Minibinder design against a hemerythrin HHE domain protein

The target is a hemerythrin HHE cation binding domain protein from Evansella.

Target sequence: MTEFHGCLHSGIIKPEVYCEAIQQLLEEHTVLRKEMTNFYYLASQLAYEPKRKDRHELLKNLANQIETFHKNIVAHSIKEGSYLFDVVAKYIGREDGPIEVMEKEHQIVKRHLNQFLKKYPNINGNIPEDIRELTSHIAAVFHTLTDHILKEEEVLFPLAEELLSDAEKNMLEDRFKEIKVY

Starting binder sequence: SRRRPRELLRRLLRSGRGRRRVVRLLQALFQAISSSSSSSSEAIESAFDFFYRALEYIEKKER

Computed backbone of the complex, before any changes:
Amino acid sequence: MTEFHGCLHSGIIKPEVYCEAIQQLLEEHTVLRKEMTNFYYLASQLAYEPKRKDRHELLKNLANQIETFHKNIVAHSIKEGSYLFDVVAKYIGREDGPIEVMEKEHQIVKRHLNQFLKKYPNINGNIPEDIRELTSHIAAVFHTLTDHILKEEEVLFPLAEELLSDAEKNMLEDRFKEIKVY
Amino acid sequence: SRRRPRELLRRLLRSGRGRRRVVRLLQALFQAISSSSSSSSEAIESAFDFFYRALEYIEKKER
Repeated sequence: MTEFHGCLHSGIIKPEVYCEAIQQLLEEHTVLRKEMTNFYYLASQLAYEPKRKDRHELLKNLANQIETFHKNIVAHSIKEGSYLFDVVAKYIGREDGPIEVMEKEHQIVKRHLNQFLKKYPNINGNIPEDIRELTSHIAAVFHTLTDHILKEEEVLFPLAEELLSDAEKNMLEDRFKEIKVY
Repeated sequence: SRRRPRELLRRLLRSGRGRRRVVRLLQALFQAISSSSSSSSEAIESAFDFFYRALEYIEKKER
């Protein structure tokens, strides 16, 4: 039994059940959104009050959270960029469309995370402008990924579930097992 | 076929012209969602409604 959310006139019909590969990506999104909420709250506190007494402790905490997030998002992004987007591109193309947009957003996120990690050890925590510059990278990551994830959940994942063959879905599931192992 | 998004999308994606039109509609949907990321579900629902009506129009012309 399958119940569509909304009528045909209200959008792309989301399946009630996704294949295992896409379900895994959705479960990872839940964890990633929690991490993003946590580090964005922290970065926002620093940006709003860059002279607060506990700023050095908060900066260290933020950097630790970003290092953990970076590892998690890299693994997640490989599943999407190396496998999911590759098979979806067979149906809608890789260039000049949604897949190119998503791939560029992955690069934007990667660039800002790398800039944060490069700059953090060298900033002066007593200069508000240094703190604001550093946290601006985190804001860019948060806003880009929030938008990116929404487009995946509302458009690309339903599209992939509709378009991909059972063989392609099984291949994704198998490939994803290899990535999460470290 | 007002009810078969999978069949409609597959049919339109078979031709280069149909594929380009579908891809442009997907891009427009992306833009609408991105513009509404501060949370208007009505705007997102309207964008999906336009997307499906545009697909039906394209199918009618491509048949």

All structures and binding outcomes here are computed predictions, not experimental measurements.

1. With the binder mutations p.Arg2Gln, p.Arg10Glu and p.Arg19Leu, the candidate is expected to be a much weaker binder than the starting design, which remains the current lead. No reliable complex emerges. Arg10 had hydrogen bonded to the backbone of target Leu163, and a glutamate there may be repelled by neighbouring target Glu162, though all three mutations remove positive charge.

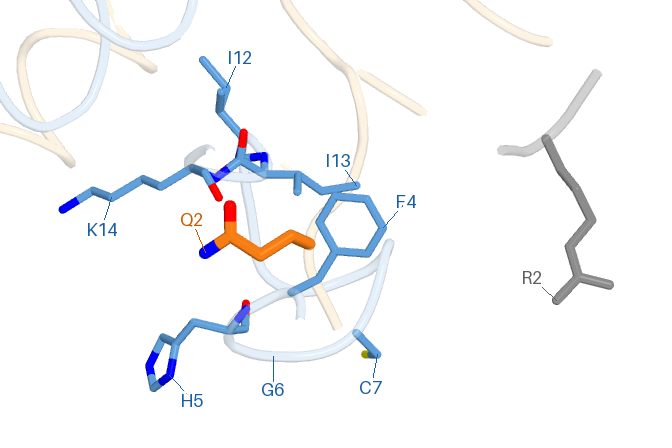
Close-up of p.Arg2Gln on the earlier pose, with the old side chain gray, the new one orange and target residues, including Ile12, Ile13 and Lys14, blue. Only one of the repeated predictions is pictured each time, with dashes for its possible hydrogen bonds; only those that persist from model to model count as bonds in the text.

2. Combining p.Arg6Tyr, p.Ile33Arg and p.Phe48Ser is expected to give a far weaker binder, whose placement is uncertain. In the lead, Ile33 rests on target Leu150 and Lys151, while Phe48 covers target Gly11, Ile12, Glu154 and Val155. Charging the first position and shrinking the second plausibly spoils that packing.

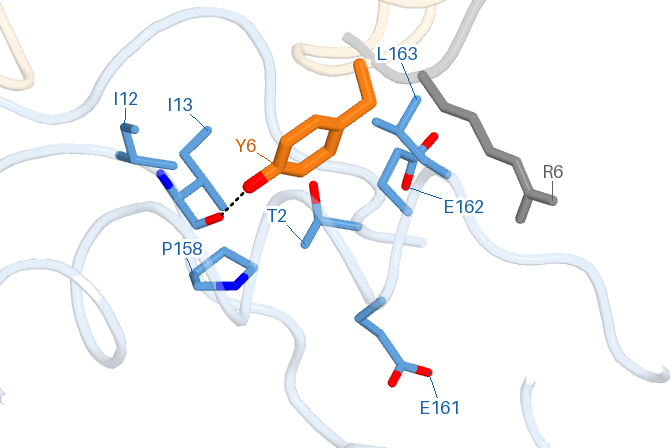
The p.Arg6Tyr site with target Ile13, Glu162 and Leu163.

3. The candidate carrying p.Val23Met, p.Leu26Ala and p.Phe30Trp is expected to be a much weaker binder and cannot be placed reliably. These helix 2 positions had covered target Ile92 and Pro98, with Phe30 also reaching target Val101, Met102, Lys151 and Val155. Alanine may leave a gap, or the larger side chains may crowd this mostly hydrophobic surface.

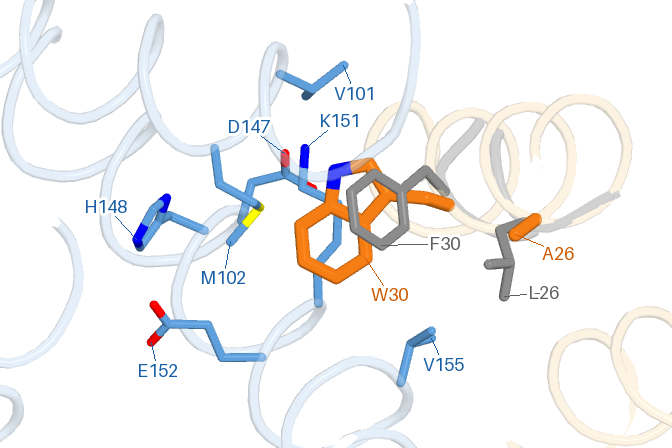
The mutations p.Phe30Trp and p.Leu26Ala on the earlier pose, with target Val101, Met102, Lys151 and Val155.

4. From p.Arg3Lys, p.Arg19Tyr and p.Phe51Tyr, a far weaker binder is expected, with no dependable bound structure. Phe51 had lain against target Ile12, where an added hydroxyl could be costly to bury. Arg3 had no stable contact and Arg19 only grazed the target, so the contacts hardly explain so large a loss.

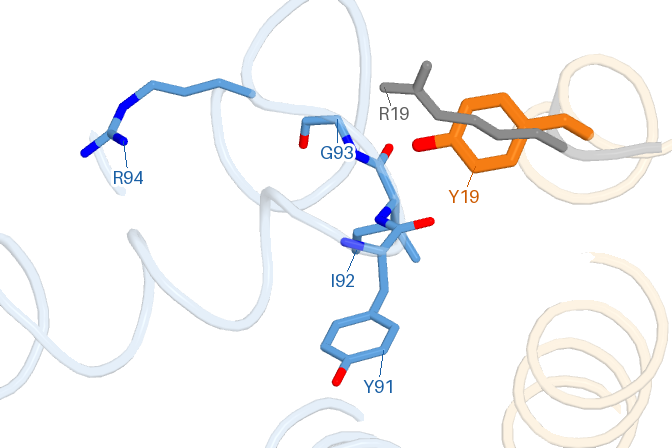
The p.Arg19Tyr site on the earlier pose, with target Tyr91, Ile92 and Gly93.

5. The pair p.Arg6Phe and p.Ser34Val is expected to make a stronger binder, and this candidate becomes the current lead. On helix 1, Phe6 gives up a hydrogen bond to the backbone of target Glu162 but lies against that residue and target Ile13. On helix 2, Val34 trades a hydrogen bond to target Asp147 for packing against it and target Lys151. The binder shifts, bringing its Leu9 onto target Leu159. Added nonpolar contact may outweigh the lost bonds.

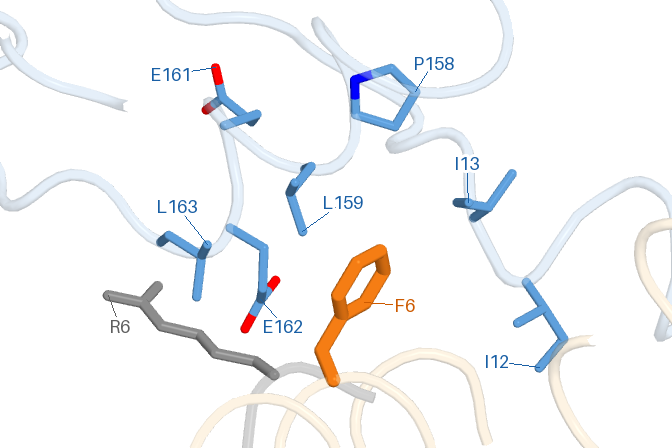
The p.Arg6Phe site with target Ile13, Leu159 and Glu162.

6. With p.Arg10Met, p.Leu29Thr and p.Tyr52Phe, the candidate is expected to be a much weaker binder than the new lead, and its position is unresolved. Methionine cannot keep the salt bridge that Arg10 now makes with target Glu162, and threonine offers target Val155 less hydrophobic surface than Leu29 did. Either loss could matter. Tyr52 had rested on target Ile13.

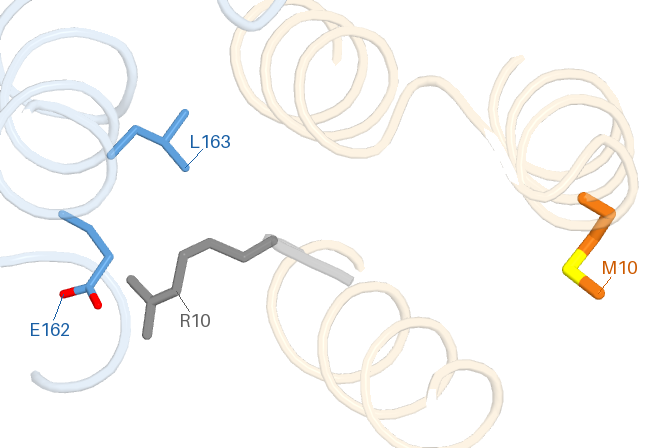
The p.Arg10Met site on the earlier pose, with target Glu162 and Leu163.

7. Introducing p.Ile33Val, p.Ser41Arg and p.Tyr52Phe is expected to yield a stronger binder, and all three are carried forward. Val33 keeps contact with target Leu150 and Glu154, and Phe52 with target Ile13. Where Ser41 had no stable partner, Arg41 on helix 3 forms a salt bridge with target Glu154, although it also nears the positive target Lys14. The bridge may help, but its effect is not isolated.

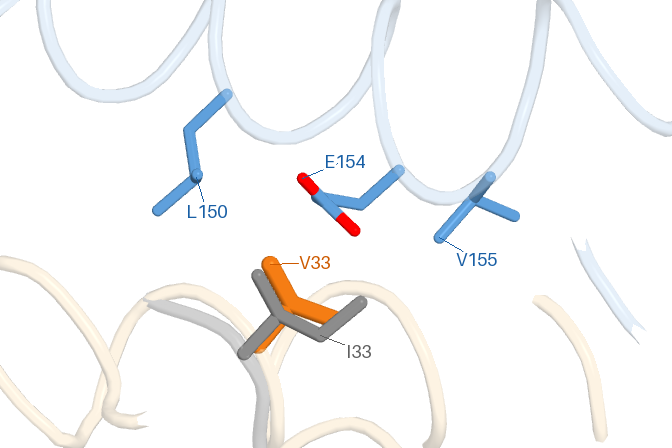
The p.Ile33Val site with target Leu150, Glu154 and Val155.

8. The candidate with p.Ile44Ala and p.Phe48Tyr is expected to be a weaker binder. Ala44 scarcely reaches target Glu154, against which isoleucine had packed. Tyr48 gains a hydrogen bond to that residue's backbone but loses target Val155. The new bond apparently does not repay the packing lost along helix 3.

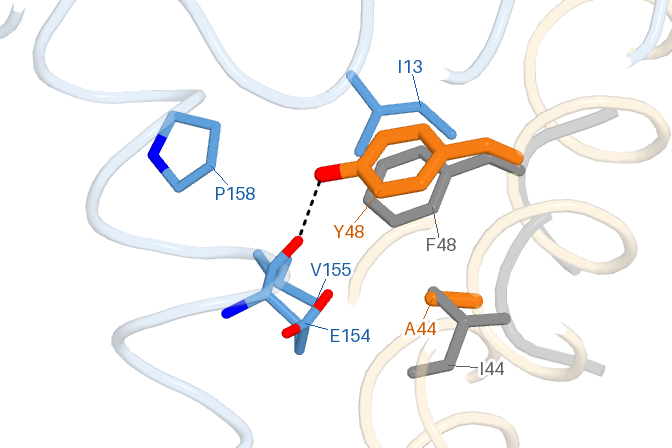
The mutations p.Phe48Tyr and p.Ile44Ala with target Ile13, Glu154 and Val155.

9. For p.Arg2Glu, p.Arg19Phe and p.Val34Leu, the expectation is a weaker binder. In the current lead, Arg2 forms a salt bridge with target Glu162 and hydrogen bonds to the target backbone at Ile13 and Pro158. Glu2 holds no lasting contact, as charge repulsion would suggest. Phe19 stays on target Ile92 but loses a bond to the backbone of target Tyr91, while Leu34 keeps valine's partners.

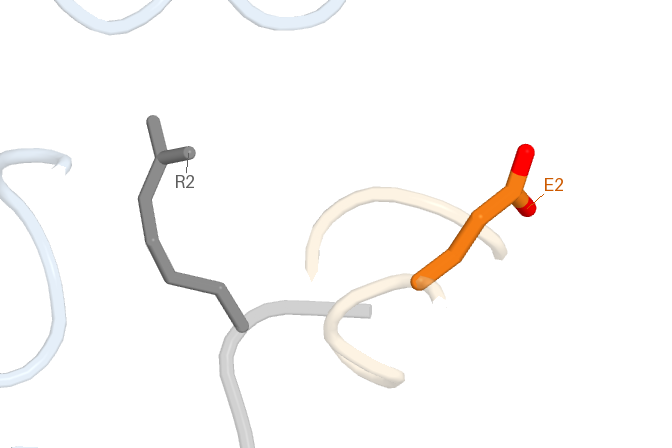
The p.Arg2Glu site with the old binder laid onto the new pose and no target residue near enough to draw.

10. Together, p.Arg2Tyr and p.Ser39Arg are expected to produce a far weaker binder, with no trustworthy complex. Tyrosine cannot replace the charge pairing of Arg2 with target Glu162. Loop residue Ser39 had only brushed target Leu150, and a bulky arginine may also fit poorly there.

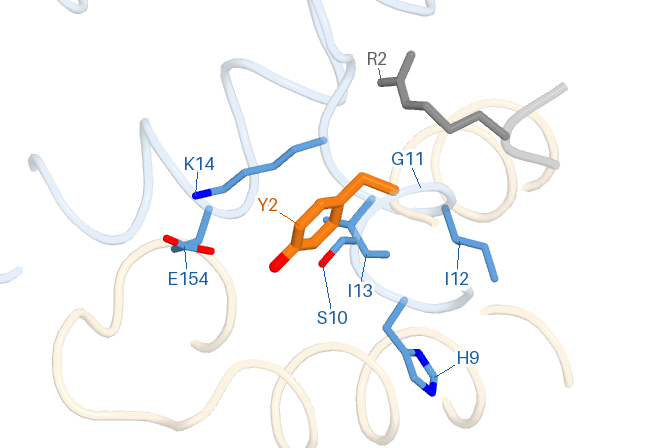
The p.Arg2Tyr site on the earlier pose, with target Ile12, Ile13 and Lys14.

11. The candidate bearing p.Phe6Asn, p.Glu42Phe and p.Asp49Tyr is expected to be a weaker binder. Asn6 hydrogen bonds to target Glu162 but loses the ring's contact with target Leu159, and the binder shifts. Neither new aromatic residue finds a stable partner. This suggests that position 6 benefits more from nonpolar surface than from a hydrogen bond.

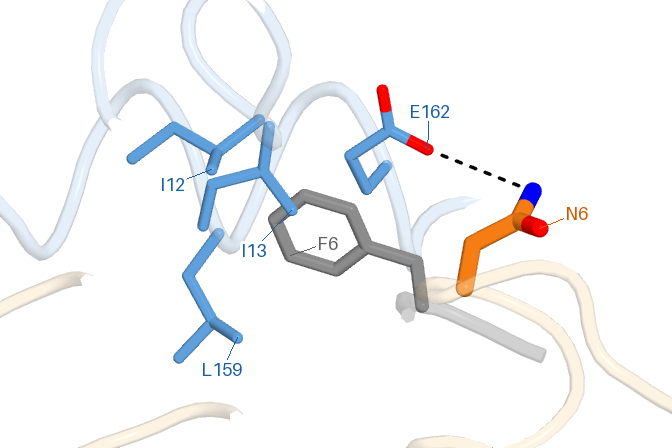
The p.Phe6Asn site with target Ile13, Leu159 and Glu162.

12. With p.Phe6Tyr, p.Leu13Ile and p.Arg19Met, a much weaker binder is expected, and its placement is unreliable. Binder Leu13 had bridged target Ile92 and Leu163, a fit that isoleucine's different branching may disturb. The added hydroxyl at position 6, or the loss of Arg19's bond to the backbone of target Tyr91, could equally contribute.

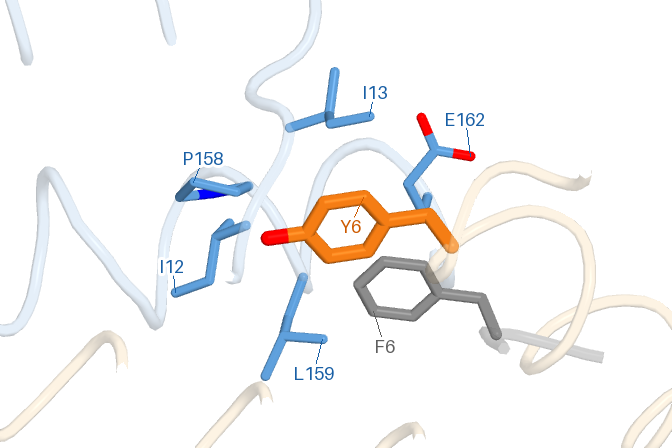
The p.Phe6Tyr site with target Ile13, Pro158, Leu159 and Glu162.

13. The set p.Pro5Arg, p.Gln27Val and p.Val34Leu is expected to give a stronger binder, which becomes the current lead. Val27 sits on target Gly97 and Pro98 as glutamine did, and may better match their nonpolar surface. Arg5 only skims target Gly11, though replacing proline could steady helix 1. Leu34 retains target Asp147 and Lys151; it also appeared in candidate 9, so its own value is unclear.

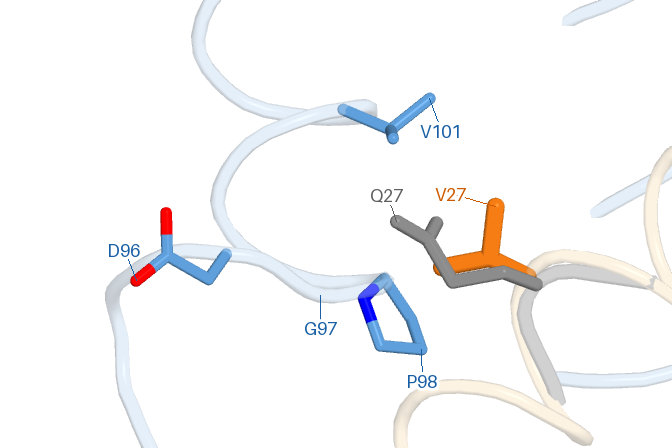
The p.Gln27Val site with target Gly97, Pro98 and Val101.

14. Carrying p.Phe6Leu, p.Arg19Lys and p.Val23Gly, the candidate is expected to bind about as well as the current lead, which stays. Leu6 loses target Ile13 and Leu159, while Lys19 hydrogen bonds to the backbone of target Lys90. Gly23 gives up target Ile92, but binder Val27 now reaches target Val101. Gains and losses seem to cancel.

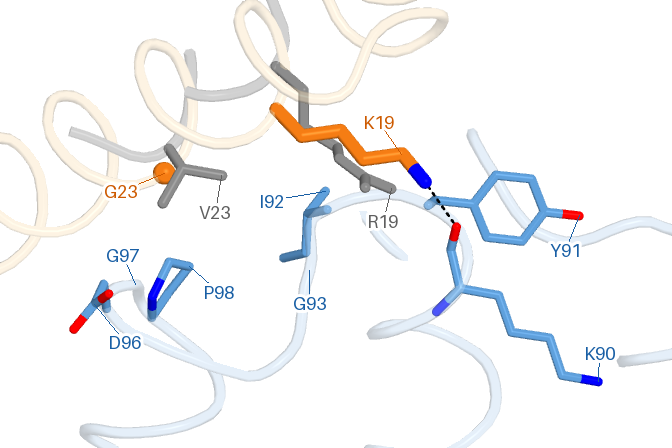
The mutations p.Arg19Lys and p.Val23Gly with target Lys90, Tyr91, Ile92 and Pro98.

15. The mutations p.Leu34Val, p.Glu42Pro and p.Phe48Trp are expected to make a much weaker binder, without a reliable bound structure. Val34 served in earlier leads, so suspicion falls on helix 3. Tryptophan may crowd the site Phe48 occupied against target Ile13, Glu154 and Val155, or proline may distort the helix, although Glu42 had no stable target contact.

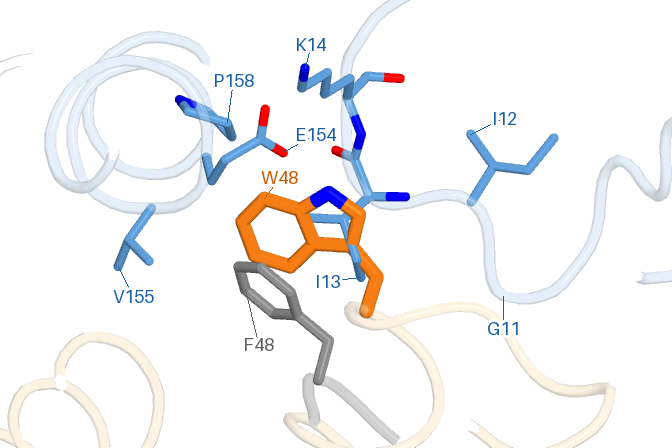
The p.Phe48Trp site on the earlier pose, with target Ile13, Glu154 and Val155.

16. When p.Arg19Lys accompanies p.Glu42Pro and p.Phe48Trp, a far weaker binder is again expected, with uncertain placement. Arg19 had rested on target Ile92, but lysine was tolerated in candidate 14. The two mutations shared with candidate 15 are therefore the likelier cause in this background.

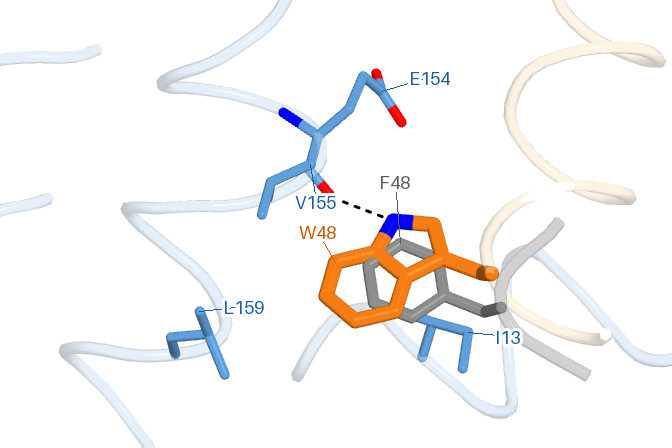
The p.Phe48Trp site with target Ile13, Val155 and Leu159.

17. The candidate combining p.Val23Gly, p.Leu34Val and p.Phe48Trp is expected to be a stronger binder and becomes the current lead. Trp48 hydrogen bonds to the backbone of target Glu154 while keeping both target Ile13 and Val155, which Tyr48 did not manage. Gly23 lies lightly against target Gly97 and Pro98, and Val27 again gains target Val101. This sequence differs from candidate 15 only in having Gly23 and Glu42, so either glycine makes room for a fit that accepts tryptophan, or avoiding proline matters.

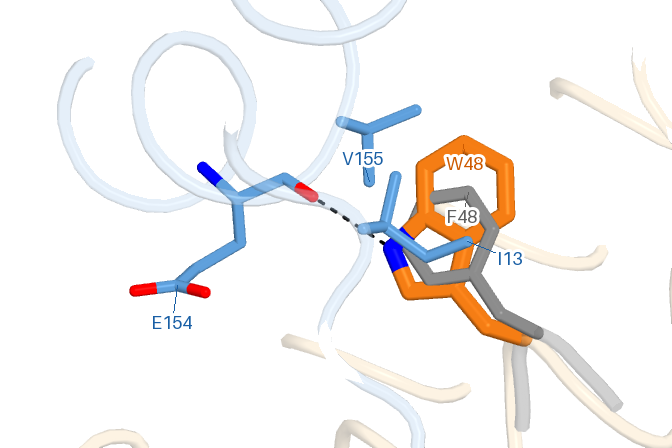
The p.Phe48Trp site with target Ile13, Glu154 and Val155.

18. Adding p.Ser15Lys, p.Arg19Lys and p.Glu42Pro is expected to leave binding about unchanged, and the lead is kept. Lys19 stays on target Ile92 and bonds to the backbone of target Lys90, while Lys15 and Pro42 make no lasting contact. Proline is thus tolerated alongside Trp48 here, suggesting that candidates 15 and 16 suffered from pairing Trp48 with Val23.

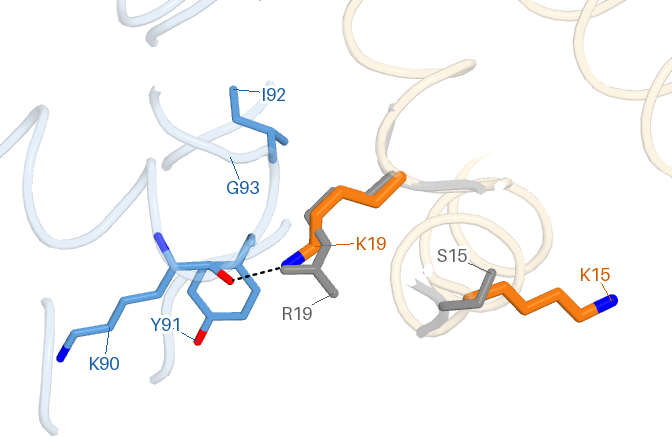
The mutations p.Arg19Lys and p.Ser15Lys with target Lys90, Tyr91 and Ile92.

Candidate 17 is the best overall and is expected to be a much stronger binder than the starting design, with a confidently predicted interface. It carries p.Pro5Arg, p.Arg6Phe, p.Val23Gly, p.Gln27Val, p.Ile33Val, p.Ser34Val, p.Ser41Arg, p.Phe48Trp and p.Tyr52Phe.

Final binder sequence: SRRRRFELLRRLLRSGRGRRRVGRLLVALFQAVVSSSSSSREAIESAWDFFFRALEYIEKKER

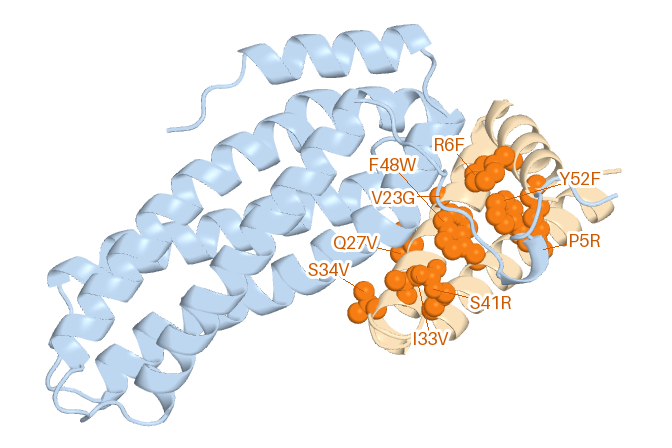
The whole final complex, with the target pale blue, the binder pale orange and side chains that differ from the start as orange spheres.

The predictions favor a hydrophobic face on binder helix 2, centred on Phe30 against target Pro98, Val101, Met102, Lys151 and Val155. Binder Leu26, Leu29 and valines at 27, 33 and 34 surround it. On helix 3, they favor aromatic residues at 48 and 52 against target Ile13, with Trp48 adding a backbone hydrogen bond but succeeding only alongside Gly23. On helix 1, they favor a nonpolar residue at 6, leucine at 13, and arginines at 2 and 10 to pair with target Glu162. Binder position 19, beside target Ile92, fares best as arginine or lysine.

Because mutations always came in groups, these preferences are inferences. The predictions argue against removing the positive charge at binder positions 2, 10 or 19, placing polar side chains at 6, 29 or 33, using serine or tyrosine at 48, and cutting Leu26 or Ile44 down to alanine.